The target is a DNA-directed RNA polymerase from a viral metagenome.

Target sequence: MDLHPEVKPIFRNEVNDALKQPRITMPFFTKYEFVVLMSARAQQIAEGSKPLVSLDGLRTSDPRFLDRVVRREIEQRKLPYLIRRQLPSGLSEYWSAQELELIW

Starting nanobody, numbered sequentially along the chain: QVQLQESGGGLVQAGGSLRLSCAAAGRTSSILLIGWFRQAPGKEREFVGTMIWKRGSTYYADSVKGRFIISRDNAKNTVYLQMNSLKPEDTAVYYCAAIDDSIEYPSDFRYWGQGTQVTVSS

Modelled complex:
């Protein structure tokens, strides 16, 4: 099964009913979903958005600094992104990024 | 590559308990998810539950939540499925399965054991 998620900021009221639908996929990020979310959020921080987590223990001189910040944001379930999974049936599942677990 | 071997299946009366074991061998440091599936005769294979290898967090299908517990022996590469309050509908061949760090989709369990039969009599 090849899923191509959309990763977008969510407006709570627009997606609440979709987020309540039964799901058949597992509550884990795909690798593609993780990479897209990481890239989008890192770009927002690079453009001046404030991190939603403590930066303790992170070094700004680290070439992977932004990636580490965003990973922490994902692990602490701070990011309000919507992920859409298009199923083989043509229907879609919607997941909040806060509902999904990293397995890496 | 990872090799998986189940054990502990058998016959048990409804309401009883049984513990399955899954021994992992090979490149076990590459495992991301390990878990359990089951297949009753004439039915599709069904997800039972999984454990995130790195953190030990578990996730279960609704049909078994609260009755089945996945655990891991820290000193051994062995995962257990403790099955409590068993029902006749739990009768199936139970498979251990794993995903390693090469996967794109966390539903694509790549490694499978040979299965162990669990029969729950009424």
């Amino acid at each position: 099964m090849d899923l191509h998620p959309e990763v977008k900021p969510i407006f709570r009221n627009e997606v609440n009913d979709a987020l309540k639908q039964p799901r058949i996929t597992m509550p884990f990020f795909t690798k593609y979903e993780f990479v897209v979310l990481m890239s989008a959020r890192a770009q927002q921080i690079a453009e001046g958005s404030k991190p939603l987590v403590s930066l303790d223990g992170l070094r700004t001189s680290d070439p992977r600094f932004l990636d580490r910040v965003v990973r922490r944001e994902i692990e602490q379930r701070k990011l309000p992104y919507l992920i859409r999974r298009q199923l083989p049936s043509g229907l879609s599942e919607y997941w909040s990024a806060q509902e999904l677990e990293l397995i890496w | 590559q990872v090799q998986l071997q189940e054990s502990g299946g058998g016959l048990v009366q409804a309401g009883g308990s049984l513990r399955l074991s899954c021994a992992a061998a090979g490149r076990t440091s590459s495992i991301l998810l390990i878990g359990w599936f089951r297949q009753a005769p004439g039915k599709e294979r069904e997800f039972v539950g999984t454990m995130i290898w790195k953190r030990g967090s578990t996730y279960y299908a609704d049909s078994v939540k609260g009755r089945f517990i996945i655990s891991r022996d820290n000193a051994k590469n062995t995962v257990y499925l403790q099955m409590n309050s068993l029902k006749p509908e739990d009768t199936a061949v139970y498979y251990c399965a794993a995903i390693d760090d090469s996967i794109e989709y966390p539903s694509d369990f790549r490694y499978w054991g040979q299965g162990t039969q669990v029969t729950v009599s009424s």

All structures and changes in binding described here are computed predictions, not measurements.

## Step 1: Y105I

The binder's Y105, in CDR3, rests against target T30. Replacing it with isoleucine leaves predicted binding about level, so the starting nanobody remains the working design. I105 only grazes target M1, suggesting that the ring contributes little in this pose.

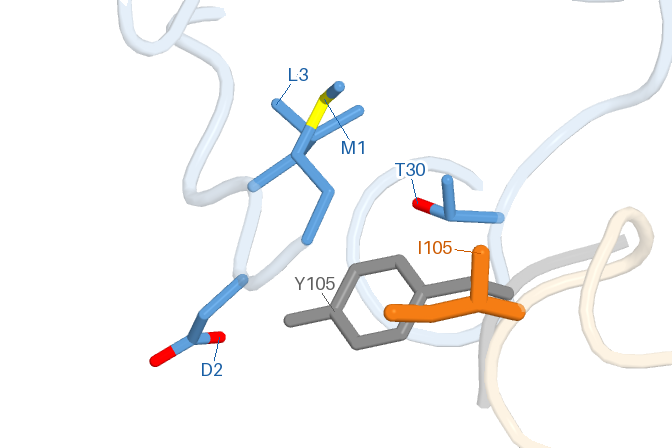
Y105I, with the old side chain in gray, the new in orange, and target M1, D2, L3 and T30 in blue. These views use one predicted model apiece and draw its polar contacts as dashes; the text follows the consensus of the predictions, so the two can differ.

## Step 2: P106K

The neighboring P106 lies against target F28, F29 and T30. Swapping in lysine is predicted to weaken binding, and proline stays. The variant cannot be placed reliably, but a flexible, charged chain plausibly suits this largely nonpolar patch poorly.

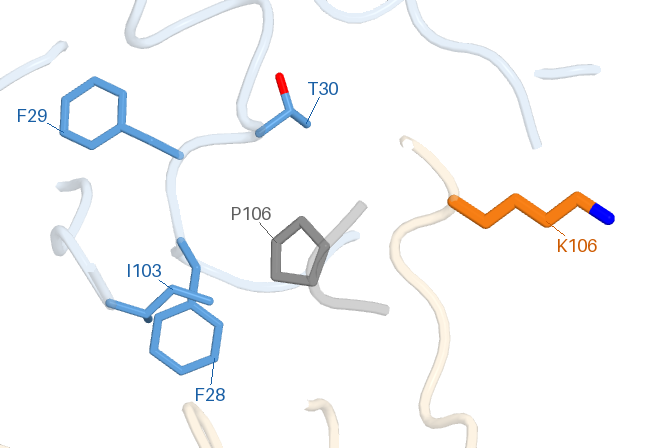
P106K laid onto the earlier pose, with target F28, F29, T30 and I103.

## Step 3: I52V

In CDR2, I52 touches target F28, E101 and I103. Valine raises predicted binding, and I52V enters the working design. V52 still meets target F28 and I103, while binder S57 gains a hydrogen bond to target E101 and binder K54 is no longer near the like-charged target R71. The smaller side chain may let the loop settle more comfortably.

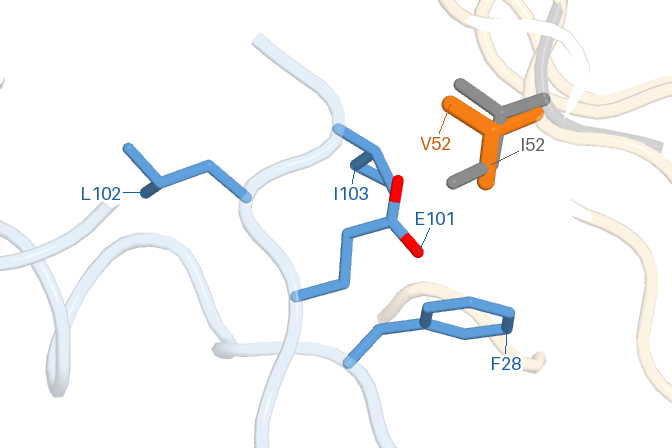
I52V beside target F28, E101, L102 and I103.

## Step 4: E104R

This replacement reverses the charge of a CDR3 residue that only brushes target T30 and K31. Predicted binding shows no clear change, so E104 stays. Arginine makes the same faint contacts, probably too marginal for its charge to matter.

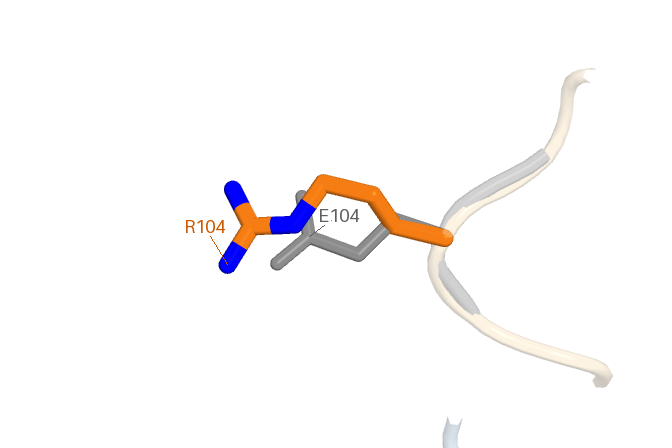
E104R, with no target residue close enough to draw.

## Step 5: T50D

T50, in CDR2, sits against the ring of target F28. Swapping in aspartate is expected to give a far weaker binder, and threonine is kept. No dependable pose emerges; the cost of burying a negative charge beside a nonpolar ring is a likely cause.

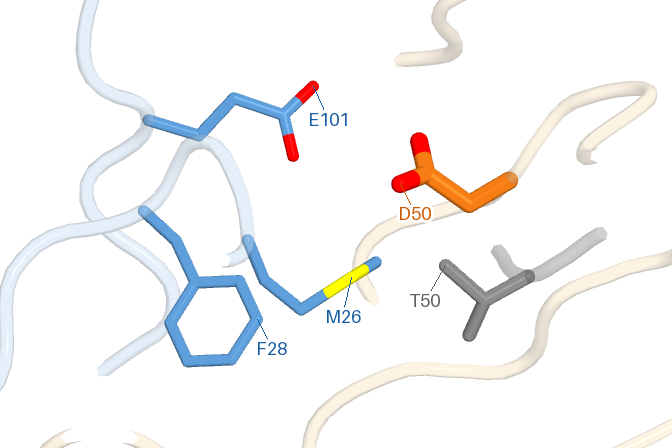
T50D with target M26, F28 and E101.

## Step 6: Y59A

Y59, in CDR2, lies across target P27, F28 and E101 and hydrogen-bonds to the last. With alanine, predicted binding falls far below that of the working design, which stands. The variant's placement is uncertain, but losing the ring presumably removes important packing.

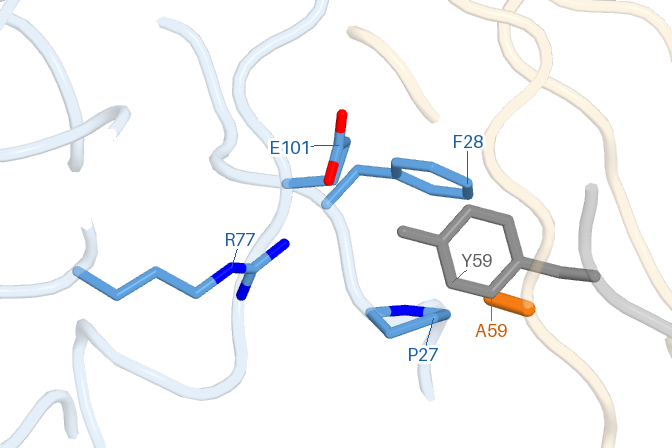
Y59A with target P27, F28, R77 and E101.

## Step 7: V52R

The binder's V52 nestles against target F28 and I103. Arginine sends predicted binding sharply downward and is discarded. There is no reliable structure to inspect, though a long, charged chain probably fits badly where a compact hydrophobic one sat.

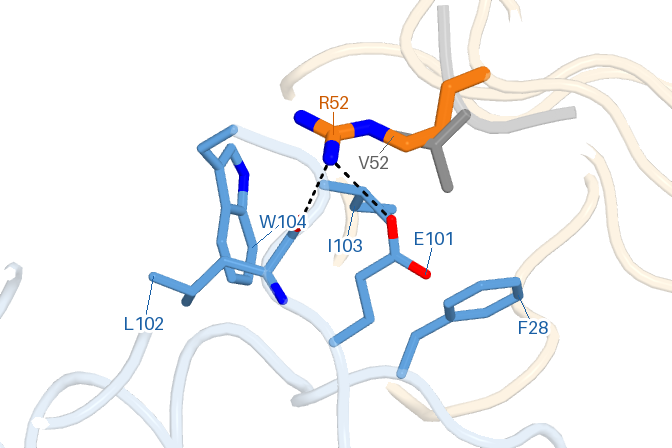
V52R with target F28, E101, L102, I103 and W104.

## Step 8: I99T

I99, in CDR3, makes no lasting contact with the target. Swapping in threonine yields a far stronger predicted binder, and I99T joins I52V in the working design.

T99 has no consistent target contact either, but the pose shifts. Binder D101 gains a salt bridge to target K31, and binder S102 meets target T30. Meanwhile binder P106 leaves target F28 and T30, and binder K54 again approaches target R71. The benefit appears indirect, perhaps because the smaller, polar residue changes how CDR3 sits.

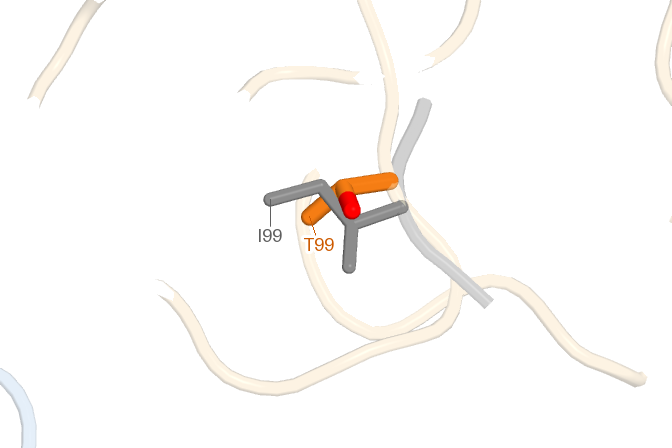
I99T, with no target residue near enough to show.

## Step 9: R55K

R55, in CDR2, forms a salt bridge with target E101, hydrogen-bonds to the backbone of target L102, and lies near the positive target R71. With lysine, predicted binding is about flat, so arginine stays. K55 keeps only the backbone bond; the lost attraction and lost repulsion may roughly cancel.

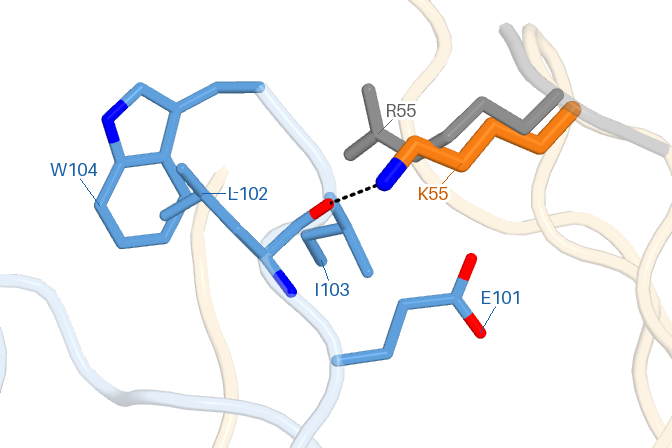
R55K beside target E101, L102, I103 and W104.

## Step 10: Y59F

Binder Y59 still covers target P27, F28 and E101, with a hydrogen bond to E101. Phenylalanine, which lacks the hydroxyl, leaves predicted binding much the same and is not adopted. F59 touches target M26 and P27, and binder V52 loses contact with target E101. Set beside Y59A, this suggests that the ring matters more than the hydrogen bond.

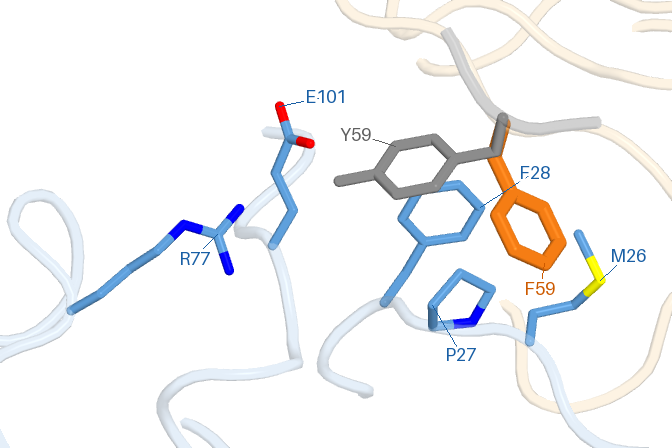
Y59F with target M26, P27, F28, R77 and E101.

## Step 11: Y105W

In the current pose, binder Y105 rests against target I24, T25 and P88. Swapping in tryptophan is predicted to weaken binding greatly, so tyrosine remains. The pose shifts, and W105 meets target L3, T30 and R85. New contacts form elsewhere, but binder D101 and S102 lose those gained with I99T. The larger ring may disrupt that favorable arrangement; isoleucine was tolerated before the arrangement existed.

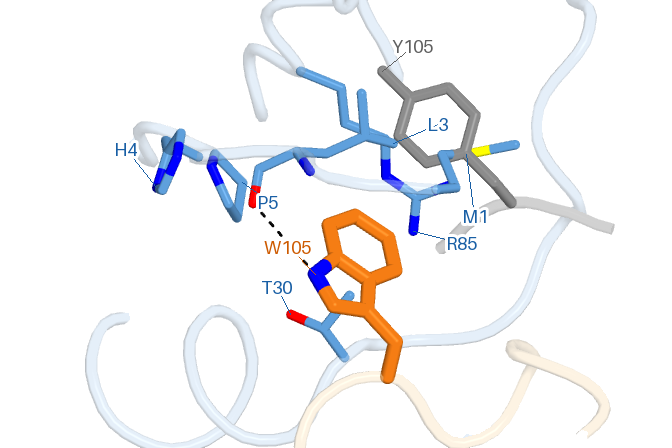
Y105W, with the old binder laid onto the new pose, near target M1, L3, H4, P5, T30 and R85.

## Step 12: L33F

L33, in CDR1, contacts target F28 and I103. Phenylalanine puts predicted binding far below that of the working design and is set aside. No trustworthy pose results. Since both residues are hydrophobic, size or shape is the likelier problem.

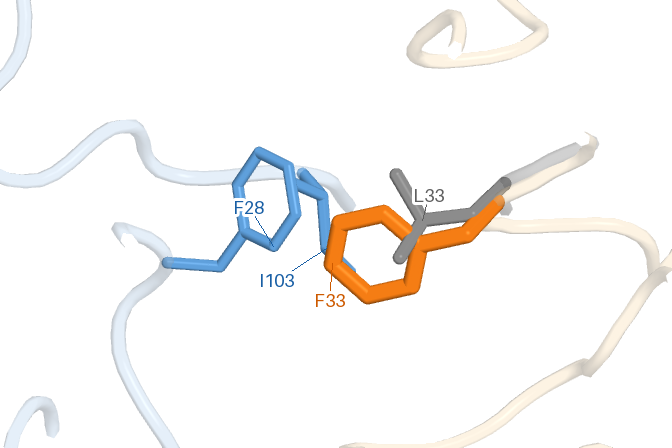
L33F laid onto the earlier pose, with target F28 and I103.

## Step 13: L32F

The adjacent binder residue, L32, leans on target I103 and W104. With phenylalanine, predicted binding drops steeply, and leucine is retained. F32 reaches the same partners, but in a different pose, suggesting that the ring fits only by displacing the binder.

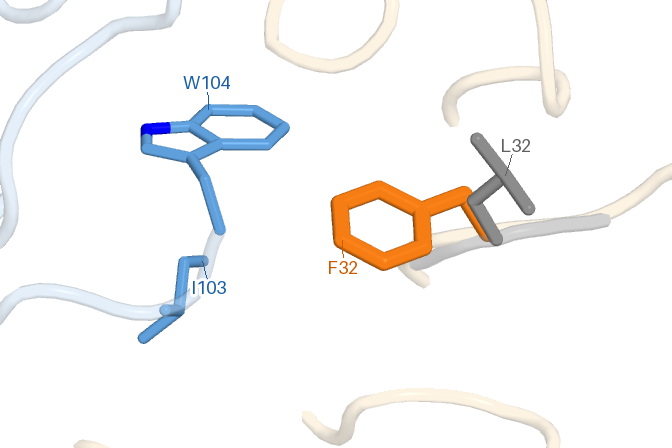
L32F, with the old binder laid onto the new pose, beside target I103 and W104.

## Step 14: V52K

Binder V52 now touches target F28, E101 and I103. Swapping in lysine gives a far weaker predicted binder, so valine stays. K52 keeps only target I103. Binder K54 and R55 escape the like charge of target R71, but R55 loses its salt bridge to target E101. As with arginine, a long, positive chain seems unable to replace close hydrophobic packing.

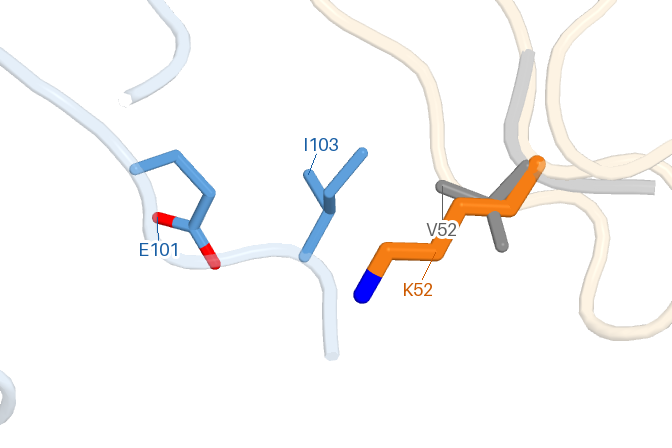
V52K, with the old binder laid onto the new pose, beside target E101 and I103.

## Step 15: K54Y

K54, in CDR2, holds its positive charge near target R71. With tyrosine, predicted binding roughly matches that of the working design, which is kept. Y54 meets target I103 and W104 and hydrogen-bonds to the backbone of target L102. Binder R55 loses its own bond to that backbone and its proximity to target R71, so the replacement may largely trade one interaction for another.

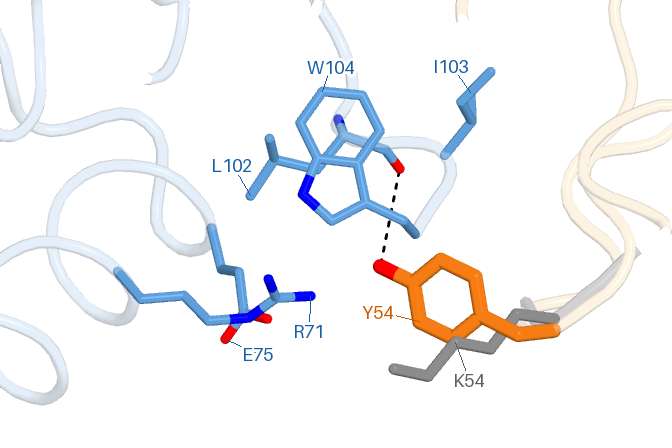
K54Y with target R71, E75, L102, I103 and W104.

## Step 16: R55Y

Binder R55 still pairs with target E101 and bonds to the target L102 backbone, close to target R71. Tyrosine produces no clear movement in predicted binding and is not carried forward. Y55 instead hydrogen-bonds to target R71, and binder E104 is no longer near the like-charged target E33. These changes may offset the lost bonds.

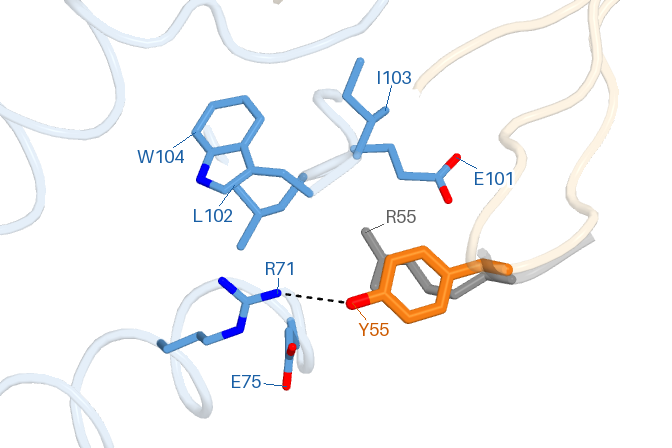
R55Y with target R71, E75, E101, L102, I103 and W104.

## What the target asks of a binder

The best design carries I52V and I99T and is predicted to bind far better than the start, with a confidently modelled interface.

Final sequence: QVQLQESGGGLVQAGGSLRLSCAAAGRTSSILLIGWFRQAPGKEREFVGTMVWKRGSTYYADSVKGRFIISRDNAKNTVYLQMNSLKPEDTAVYYCAATDDSIEYPSDFRYWGQGTQVTVSS

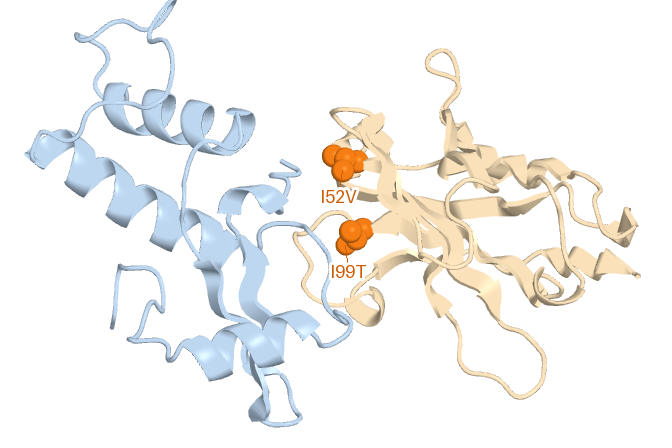
The final complex, with the target pale blue, the binder pale orange, and the side chains changed by I52V and I99T as orange spheres.

The predictions favor modestly sized, uncharged side chains against the target's hydrophobic F28, I103 and W104: leucine at binder positions 32 and 33, threonine at 50 and valine at 52. Binder position 59 appears to need an aromatic ring, with the hydroxyl optional. Positions 54 and 55 are more forgiving, each accepting lysine or tyrosine.

In CDR3, the predictions favor threonine at 99 and the accompanying pose, in which binder D101 pairs with target K31, binder S102 meets target T30, and binder Y105 covers target I24, T25 and P88. Binder F47, I103 and P106 gather around target M26. The replacements to avoid are those predicted to cost binding: aspartate at binder position 50, long positive chains at 52 or 106, bulkier aromatics at 32, 33 or 105, and removal of the ring at 59.